Biochemist: The target is an Rrf2 family transcriptional regulator from Vibrio parahaemolyticus.

Target sequence: MNLSNKGTLLHGKLNLAIYTLGHLVGKIEPVSLRQLAVDSGCSVSYLEQTFCLLLKANIVTSTRGPGGGYMLSDITGTKTSVRSIVLAIDSETFSQCRNNKLYQHLEEAMGYITLAEATASNQD

Starting binder: KKKKKKKKMEKELKKIFEAYKEAIKLFKKNMDKDSPEFKKLIELLKFVFQLNLNKFRKHGLLTKEEFEKLEEEFEEGMEDLMKPQ

Modelled complex:
């Protein structure tokens, strides 16, 4: 994805969420945020903030203790829409824009894309 | 089976282009280009557009050349939208 890696806060946050969640697709054992931070180049602290929101939205589950980390609630990512991910991590945009026709079209379009599909497009 | 999938994906791509046209209409109504709301919607449009193109590429509905051309056309359109005056 080459539109802008240093773009606005929203664009970067969404790309990070999709990219890190992509590393969880198909994983049947938890993956630590430390490992995800290594893969993404972001701090564990920054990922903790994002994954807290994903956990609250039940997009991921967590396991504590040694060998712990995160797993997708929907392991294959085939029933998890990009819409649900965006709403989980950026409720502010929804709150500000829910009556805006452009946002409504984009929200519908995001509902057509699954996490599995989105992460396949992130592979080179 | 492939033709039915292609028709569905073409309908989805049409919806993305409709969202793009709506962004242009917002500009033409003197929407504040620096407003947090407008900037968020534009970034979301870029994000959704890229995801849909990647999906079409993966499903074999776009050649590499077609993908790159659409991506370039989209970026040029976004640059035109963001130009002053």
């Amino acid at each position: 994805m080459n539109l802008s890696n240093k773009g606005t806060l929203l664009h970067g946050k969404l790309n990070l969420a999709i990219y890190t969640l992509g590393h969880l697709v198909g994983k049947i054992e938890p993956v630590s945020l430390r490992q995800l931070a290594v893969d993404s180049g972001c701090s564990v602290s920054y990922l903790e903030q994002t994954f807290c929101l994903l956990l609250k939205a039940n997009i991921v589950t967590s396991t504590r203790g040694p060998g712990g980390g995160y797993m997708l609630s929907d392991i294959t990512g085939t029933k998890t829409s990009v819409r649900s991910i965006v709403l989980a991590i950026d409720s502010e945009t929804f709150s500000q824009c829910r009556n805006n026709k452009l946002y409504q079209h984009l929200e519908e379009a995001m509902g057509y894309i699954t996490l599995a599909e989105a992460t396949a497009s992130n592979q080179d | 089976k492939k033709k039915k999938k292609k028709k569905k994906m073409e309908k989805e791509l049409k919806k993305i282009f409709e969202a793009y046209k709506e962004a242009i209409k917002l500009f033409k109504k003197n929407m504040d280009k620096d407003s947090p709301e407008f900037k968020k919607l534009i970034e979301l449009l870029k994000f959704v557009f890229q995801l849909n193109l990647n999906k079409f590429r993966k499903h074999g509905l776009l050649t590499k050349e077609e993908f790159e051309k659409l991506e370039e056309e989209f970026e040029e359109g976004m640059e035109d939208l963001m130009k002053p005056q």

Structural biologist: All structures and outcomes here are computed, and no verdict rests on measured affinity.

Biochemist: What happens with p.Leu41Val and p.Leu44Met in the binder's second helix?

Structural biologist: The pair is computed to be unfavorable. The original leucines together touch the target's Cys97, Leu102, Tyr103, Leu106 and Met110. The mutant has no reliable docking arrangement, so its contacts cannot be read. The starting design remains the incumbent, our running best.

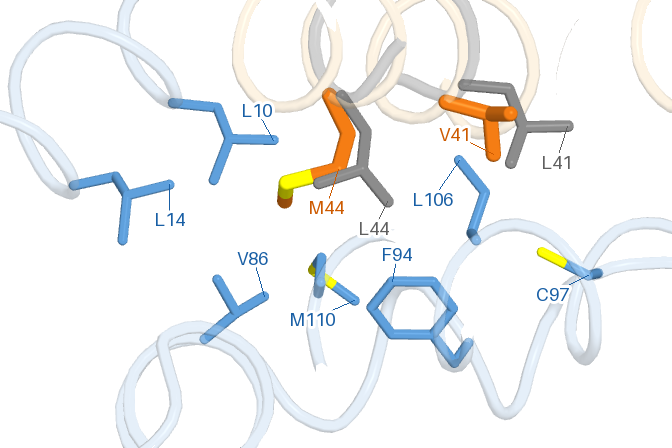
The p.Leu41Val and p.Leu44Met changes near target Cys97, Leu106 and Met110, with old side chains gray, new ones orange and target residues blue. Here and below, any dashes link polar atoms that lie close in one sampled model; a bond that most other predictions lack is treated as absent in the text.

Biochemist: And p.Ala19Ile with p.Lys40Asp?

Structural biologist: The calculation favors them, and both carry forward. The binder shifts: position 19, in the first helix, leaves the target's Leu106 for His105, Glu108 and Ala109. Position 40, in the second, trades a salt bridge with target Glu92 for a hydrogen bond to the His11 backbone. Either the added bulk or the new bond could be responsible.

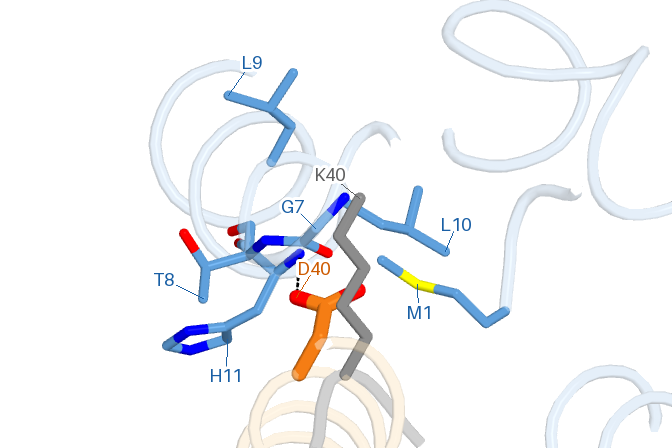
The p.Lys40Asp change near target Leu9, Leu10 and His11, with the old binder laid onto the new pose.

Biochemist: What does p.Ala23Ile do in the first helix?

Structural biologist: It is computed to be neutral, so the incumbent stays. Alanine only grazes the target's Leu102 and His105, whereas isoleucine rests against both and Leu106. However, binder Ile19 and Leu44 lose contacts, perhaps cancelling the gain.

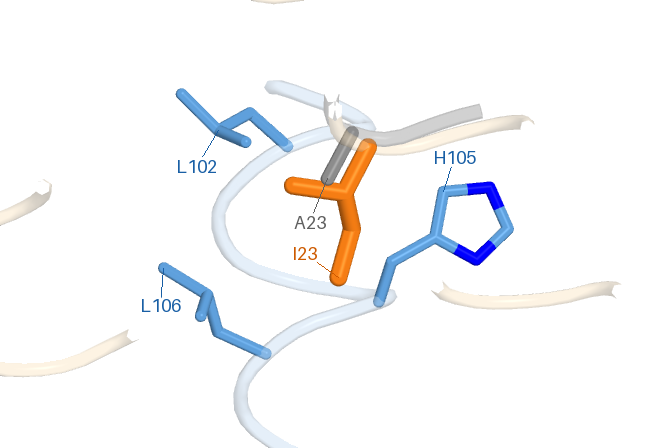
The p.Ala23Ile change beside target Leu102, His105 and Leu106.

Biochemist: How about p.Phe47Met with p.Asn54Lys, both in the second helix?

Structural biologist: This mutant is favored and becomes the incumbent. Methionine keeps phenylalanine's contacts with target Leu14 and Asn15 but drops His11 and Ile18. Lys54 brushes target Ser121, where asparagine had no steady partner. Binder Asp40 gains a hydrogen bond to target His11, possibly because the bulky ring is gone.

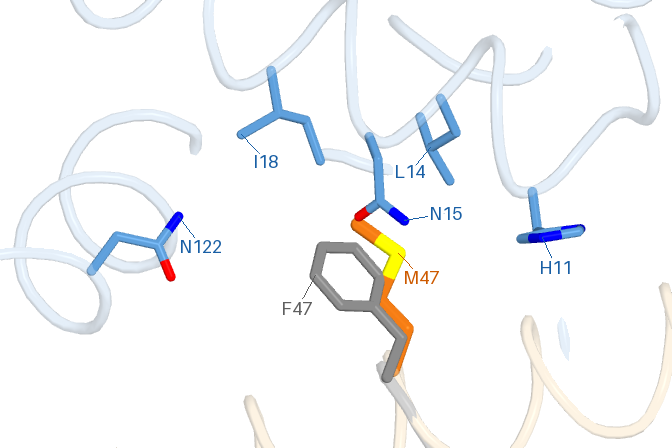
The p.Phe47Met change among target His11, Leu14, Asn15 and Ile18.

Biochemist: Suppose we add p.Glu12Arg and p.Met47Leu.

Structural biologist: They are strongly disfavored and are dropped. Position 12 still touches the target's Tyr112, and position 47 still touches Leu14 and Asn15. Binder Lys15 loses Tyr112, but the contacts hardly explain so large a setback.

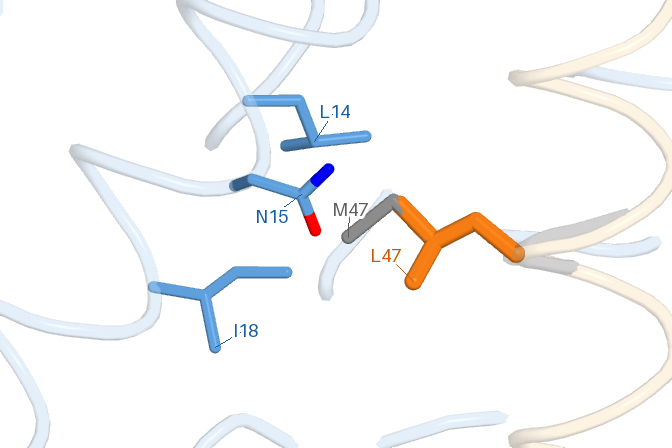
The p.Met47Leu change beside target Leu14, Asn15 and Ile18.

Biochemist: What about p.Leu45Tyr alone?

Structural biologist: That is computed to be highly favorable, giving a new incumbent. Leucine, in the second helix, touches only the target's Leu106. Tyrosine lies against both Leu102 and Leu106 and hydrogen-bonds to their backbone. Its broad ring probably covers this hydrophobic patch more fully.

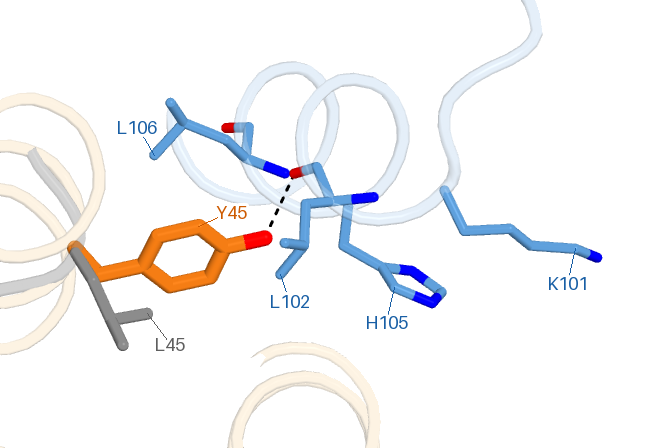
The p.Leu45Tyr change beside target Leu102, His105 and Leu106.

Biochemist: How do p.Lys1Ser, p.Pro36Glu, p.His59Tyr and p.Lys69Glu fare together?

Structural biologist: The calculation favors the set, and all are kept. Positions 1 and 69 have no steady target contact before or after, while 36 and 59 still just skim the target's Leu9 and Glu117, respectively. Contacts do not account for the gain, though the binder's reduced positive charge might matter.

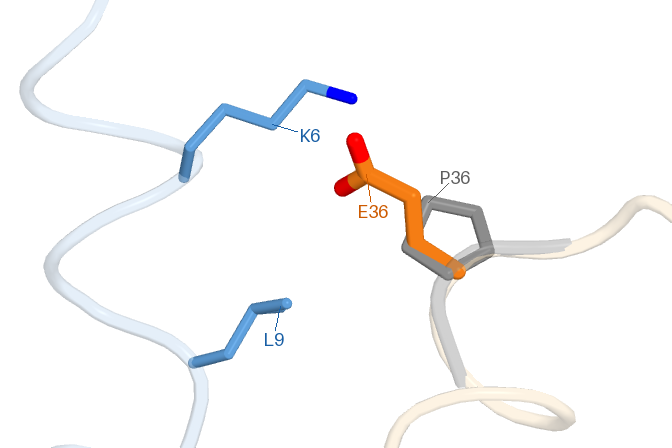
The p.Pro36Glu change near target Lys6 and Leu9.

Biochemist: And p.Val48Phe with p.Asn52Val, along the second helix?

Structural biologist: They are computed to be very unfavorable, leaving the incumbent in place. Phenylalanine keeps valine's contacts with target Leu106, Ala109 and Met110 and adds Ile113. Val52 still touches Ile113 but loses asparagine's hydrogen bond to the target's Ala109 backbone. Crowding, the missing bond or both may be at fault.

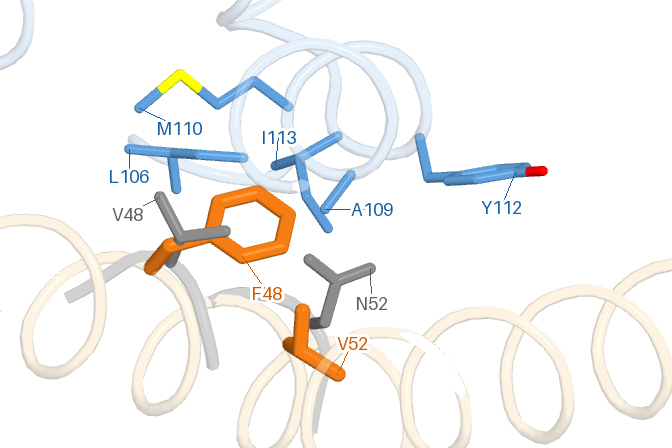
The p.Val48Phe and p.Asn52Val changes near target Leu106, Ala109, Met110 and Ile113.

Biochemist: What comes of p.Ile16Val with p.Tyr45Phe?

Structural biologist: The calculation finds little difference, so neither is adopted. The shorter Val16 keeps target Tyr112 but loses Ala109. Phe45 gives up the backbone hydrogen bonds, yet still covers target Leu102 and Leu106 and adds His105. This suggests that the ring matters more than the hydroxyl.

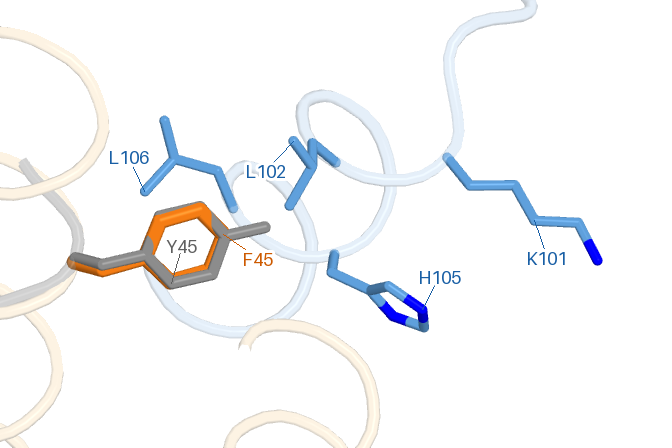
The p.Tyr45Phe change beside target Leu102, His105 and Leu106.

Biochemist: What if we reverse charges with p.Glu37Lys and p.Glu43Lys?

Structural biologist: The result is computed to be neutral, and the incumbent holds. Position 37 loses its hydrogen bond to target Tyr103, while Lys43 leans on target His11 as glutamate did. Binder Asp40 loses a bond to that histidine, but Leu41 and Met47 gain contacts. Neither glutamate appears essential.

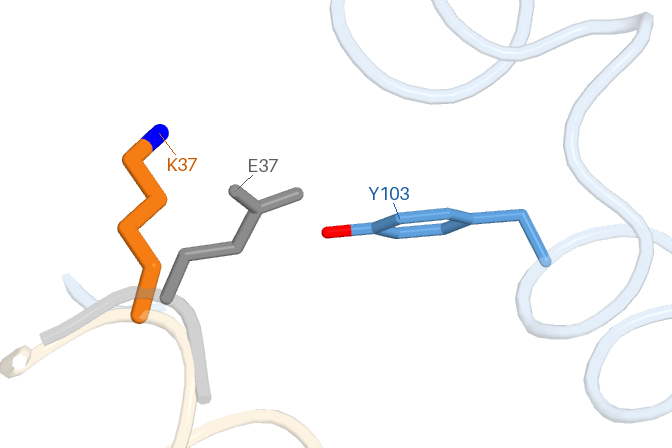
The p.Glu37Lys change near target Tyr103.

Biochemist: Take p.Glu37His, p.Leu44Ile, p.Met47Asn and p.Leu51Ile together.

Structural biologist: The combination is disfavored and set aside. His37 loses the bond to target Tyr103. Ile44 retains the target's Leu10, His11 and Leu106, and Ile51 adds Ser121 to Ile113 and Ala118. The short, polar Asn47 gives up methionine's hydrophobic contact with target Leu14, a plausible cost, though it is not isolated.

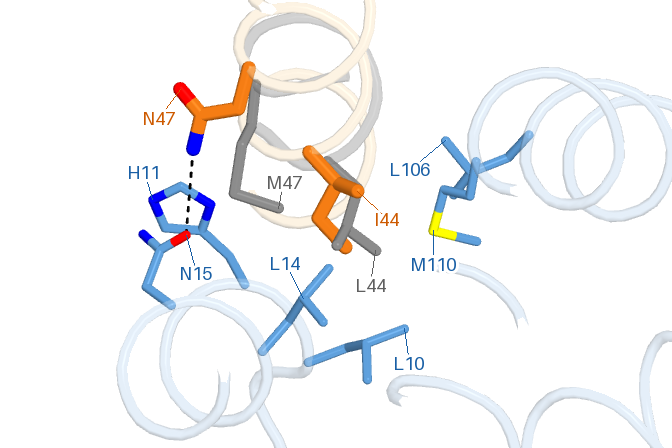
The p.Leu44Ile and p.Met47Asn changes near target Leu10, His11, Leu14 and Asn15.

Biochemist: How does p.Ala23Ile do on the present incumbent?

Structural biologist: It is again neither favored nor disfavored, and is not kept. Isoleucine turns a glancing contact with target Leu102 into closer packing with Leu102 and His105, but binder Lys55 loses its salt bridge to target Glu117. Extra bulk here seems to bring no net benefit.

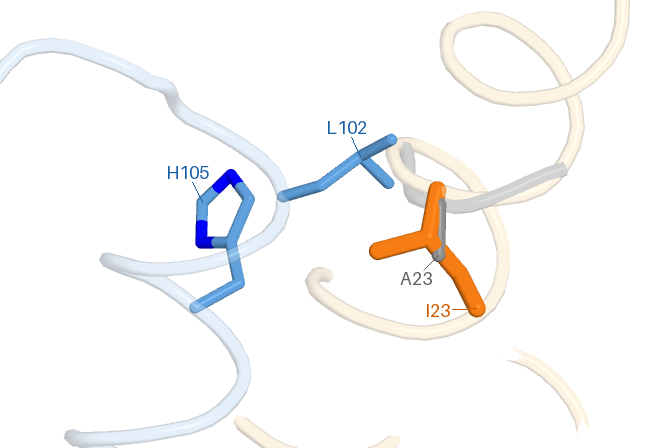
The p.Ala23Ile change beside target Leu102 and His105.

Biochemist: And p.Asp40Glu with p.Tyr45Asn?

Structural biologist: The calculation strongly disfavors this mutant, so the incumbent stands. Glu40 preserves aspartate's contacts with target Leu9, Leu10 and His11, hydrogen bonds included. Asn45 loses target Leu102 and the backbone bonds and scarcely reaches Leu106. The missing ring is the likelier cause.

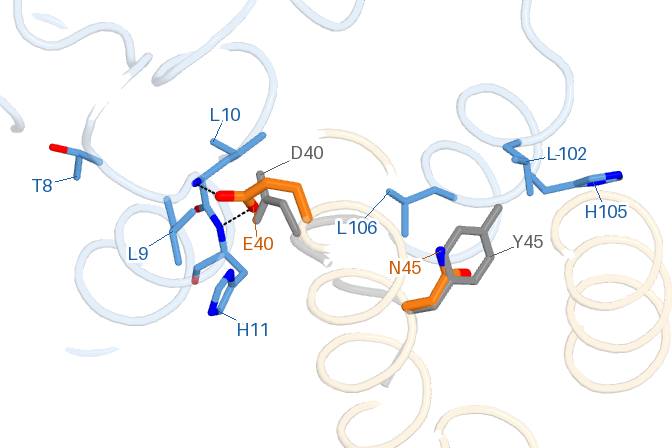
The p.Asp40Glu and p.Tyr45Asn changes near target Leu10, His11, Leu102 and Leu106.

Biochemist: What about p.Asp40Asn with p.Lys55His?

Structural biologist: They are computed to be unfavorable and go no further. Asn40 abandons the target's Leu9, Leu10 and His11 for Gly7 and Thr8, perhaps because an amide accepts backbone hydrogen bonds less well than a carboxylate. His55 hydrogen-bonds to target Glu117 but loses lysine's salt bridge, its Ile113 contact and its bond to the Tyr112 backbone. Either change could contribute.

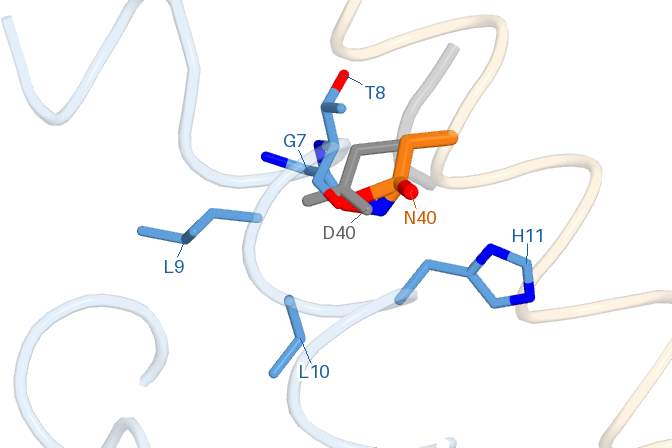
The p.Asp40Asn change near target Gly7, Thr8, Leu10 and His11.

Biochemist: How does p.Val48Glu fare with p.Asn52Val?

Structural biologist: The pair is heavily disfavored and discarded, with no dependable placement of the binder. Val48 normally nestles against target Leu106, Ala109 and Met110, where burying a charge would probably be costly. But both mutants at position 48 also remove Asn52's bond to the target backbone, so the effects cannot be separated.

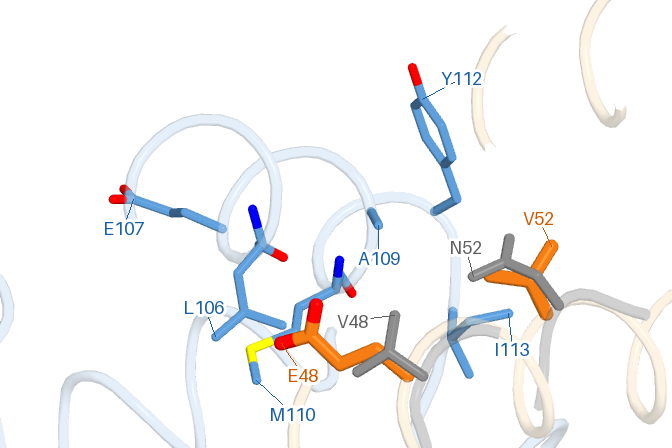
The p.Val48Glu and p.Asn52Val changes near target Leu106, Ala109, Met110 and Ile113, with the mutant laid onto the earlier pose.

Biochemist: And p.Lys54Arg?

Structural biologist: It is computed to make essentially no difference, so lysine stays. Lysine rests on the target's Ser121, while arginine just brushes Asn122. This peripheral site seems to accept either long, positive side chain.

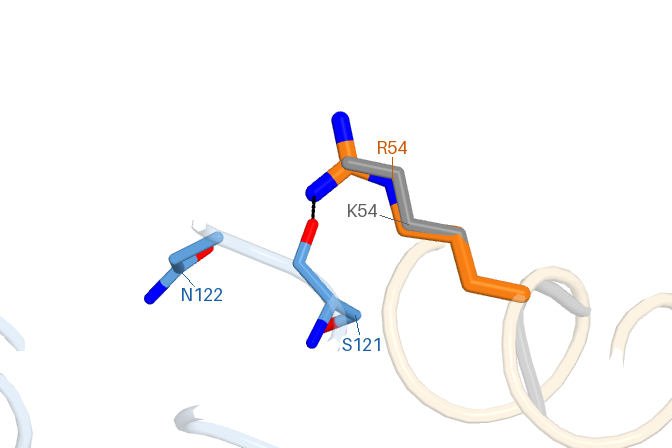
The p.Lys54Arg change near target Ser121 and Asn122.

Biochemist: What happens with p.Glu12Ala and p.Ile19Thr?

Structural biologist: They are computed to be very unfavorable, and the incumbent remains. Ala12 still touches target Tyr112. The smaller, more polar Thr19 keeps target His105 but loses Glu108, and binder Lys55 slips off target Ile113. Thinner packing may contribute, but both mutants replacing Glu12 fare badly, so that change could matter too.

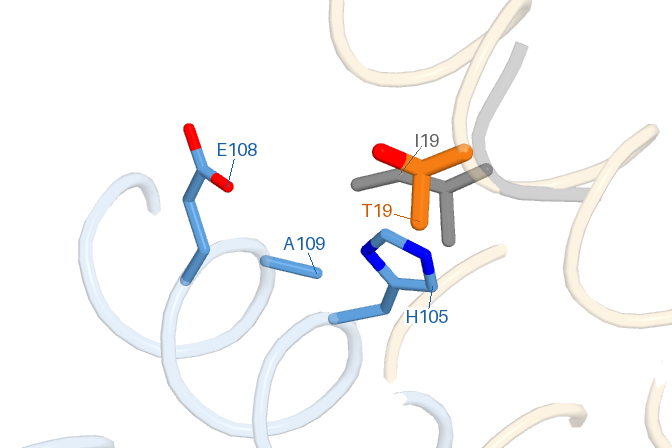
The p.Ile19Thr change beside target His105, Glu108 and Ala109.

Biochemist: Which design comes out best overall?

Structural biologist: The incumbent carrying p.Lys1Ser, p.Ala19Ile, p.Pro36Glu, p.Lys40Asp, p.Leu45Tyr, p.Phe47Met, p.Asn54Lys, p.His59Tyr and p.Lys69Glu. It is strongly favored over the start, with a confidently predicted interface.

Final binder: SKKKKKKKMEKELKKIFEIYKEAIKLFKKNMDKDSEEFKDLIELYKMVFQLNLKKFRKYGLLTKEEFEELEEEFEEGMEDLMKPQ

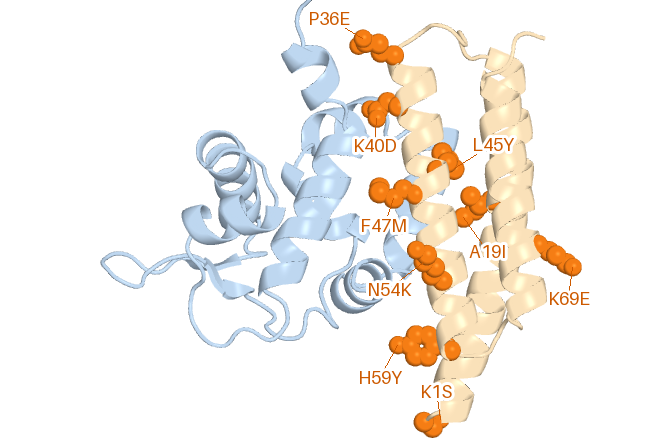
The whole final complex, with the target pale blue, the binder pale orange and side chains differing from the start as orange spheres.

Biochemist: So what does this target want from a binder?

Structural biologist: The predictions favor hydrophobic coverage of the target surface from Leu102 to Ile113. The clearest preference is an aromatic ring at binder position 45, over target Leu102 and Leu106. Around it, the favored design has aliphatic side chains at 19, 41, 44, 48 and 51, and a flexible methionine at 47 against target Leu14.

Polar anchors flank that core: a carboxylate at binder position 40 for the target's Leu10 and His11 backbone, Asn52 for its Ala109 backbone and Lys55 for its Glu117. Binder positions 23, 37, 43 and 54 seem more tolerant.

The predictions discourage small polar residues at binder positions 19, 45 and 47, a bulky or charged residue at 48, replacing Glu12, and removing those anchors. These warnings come from combined changes, so each is less certain than the preference for the ring.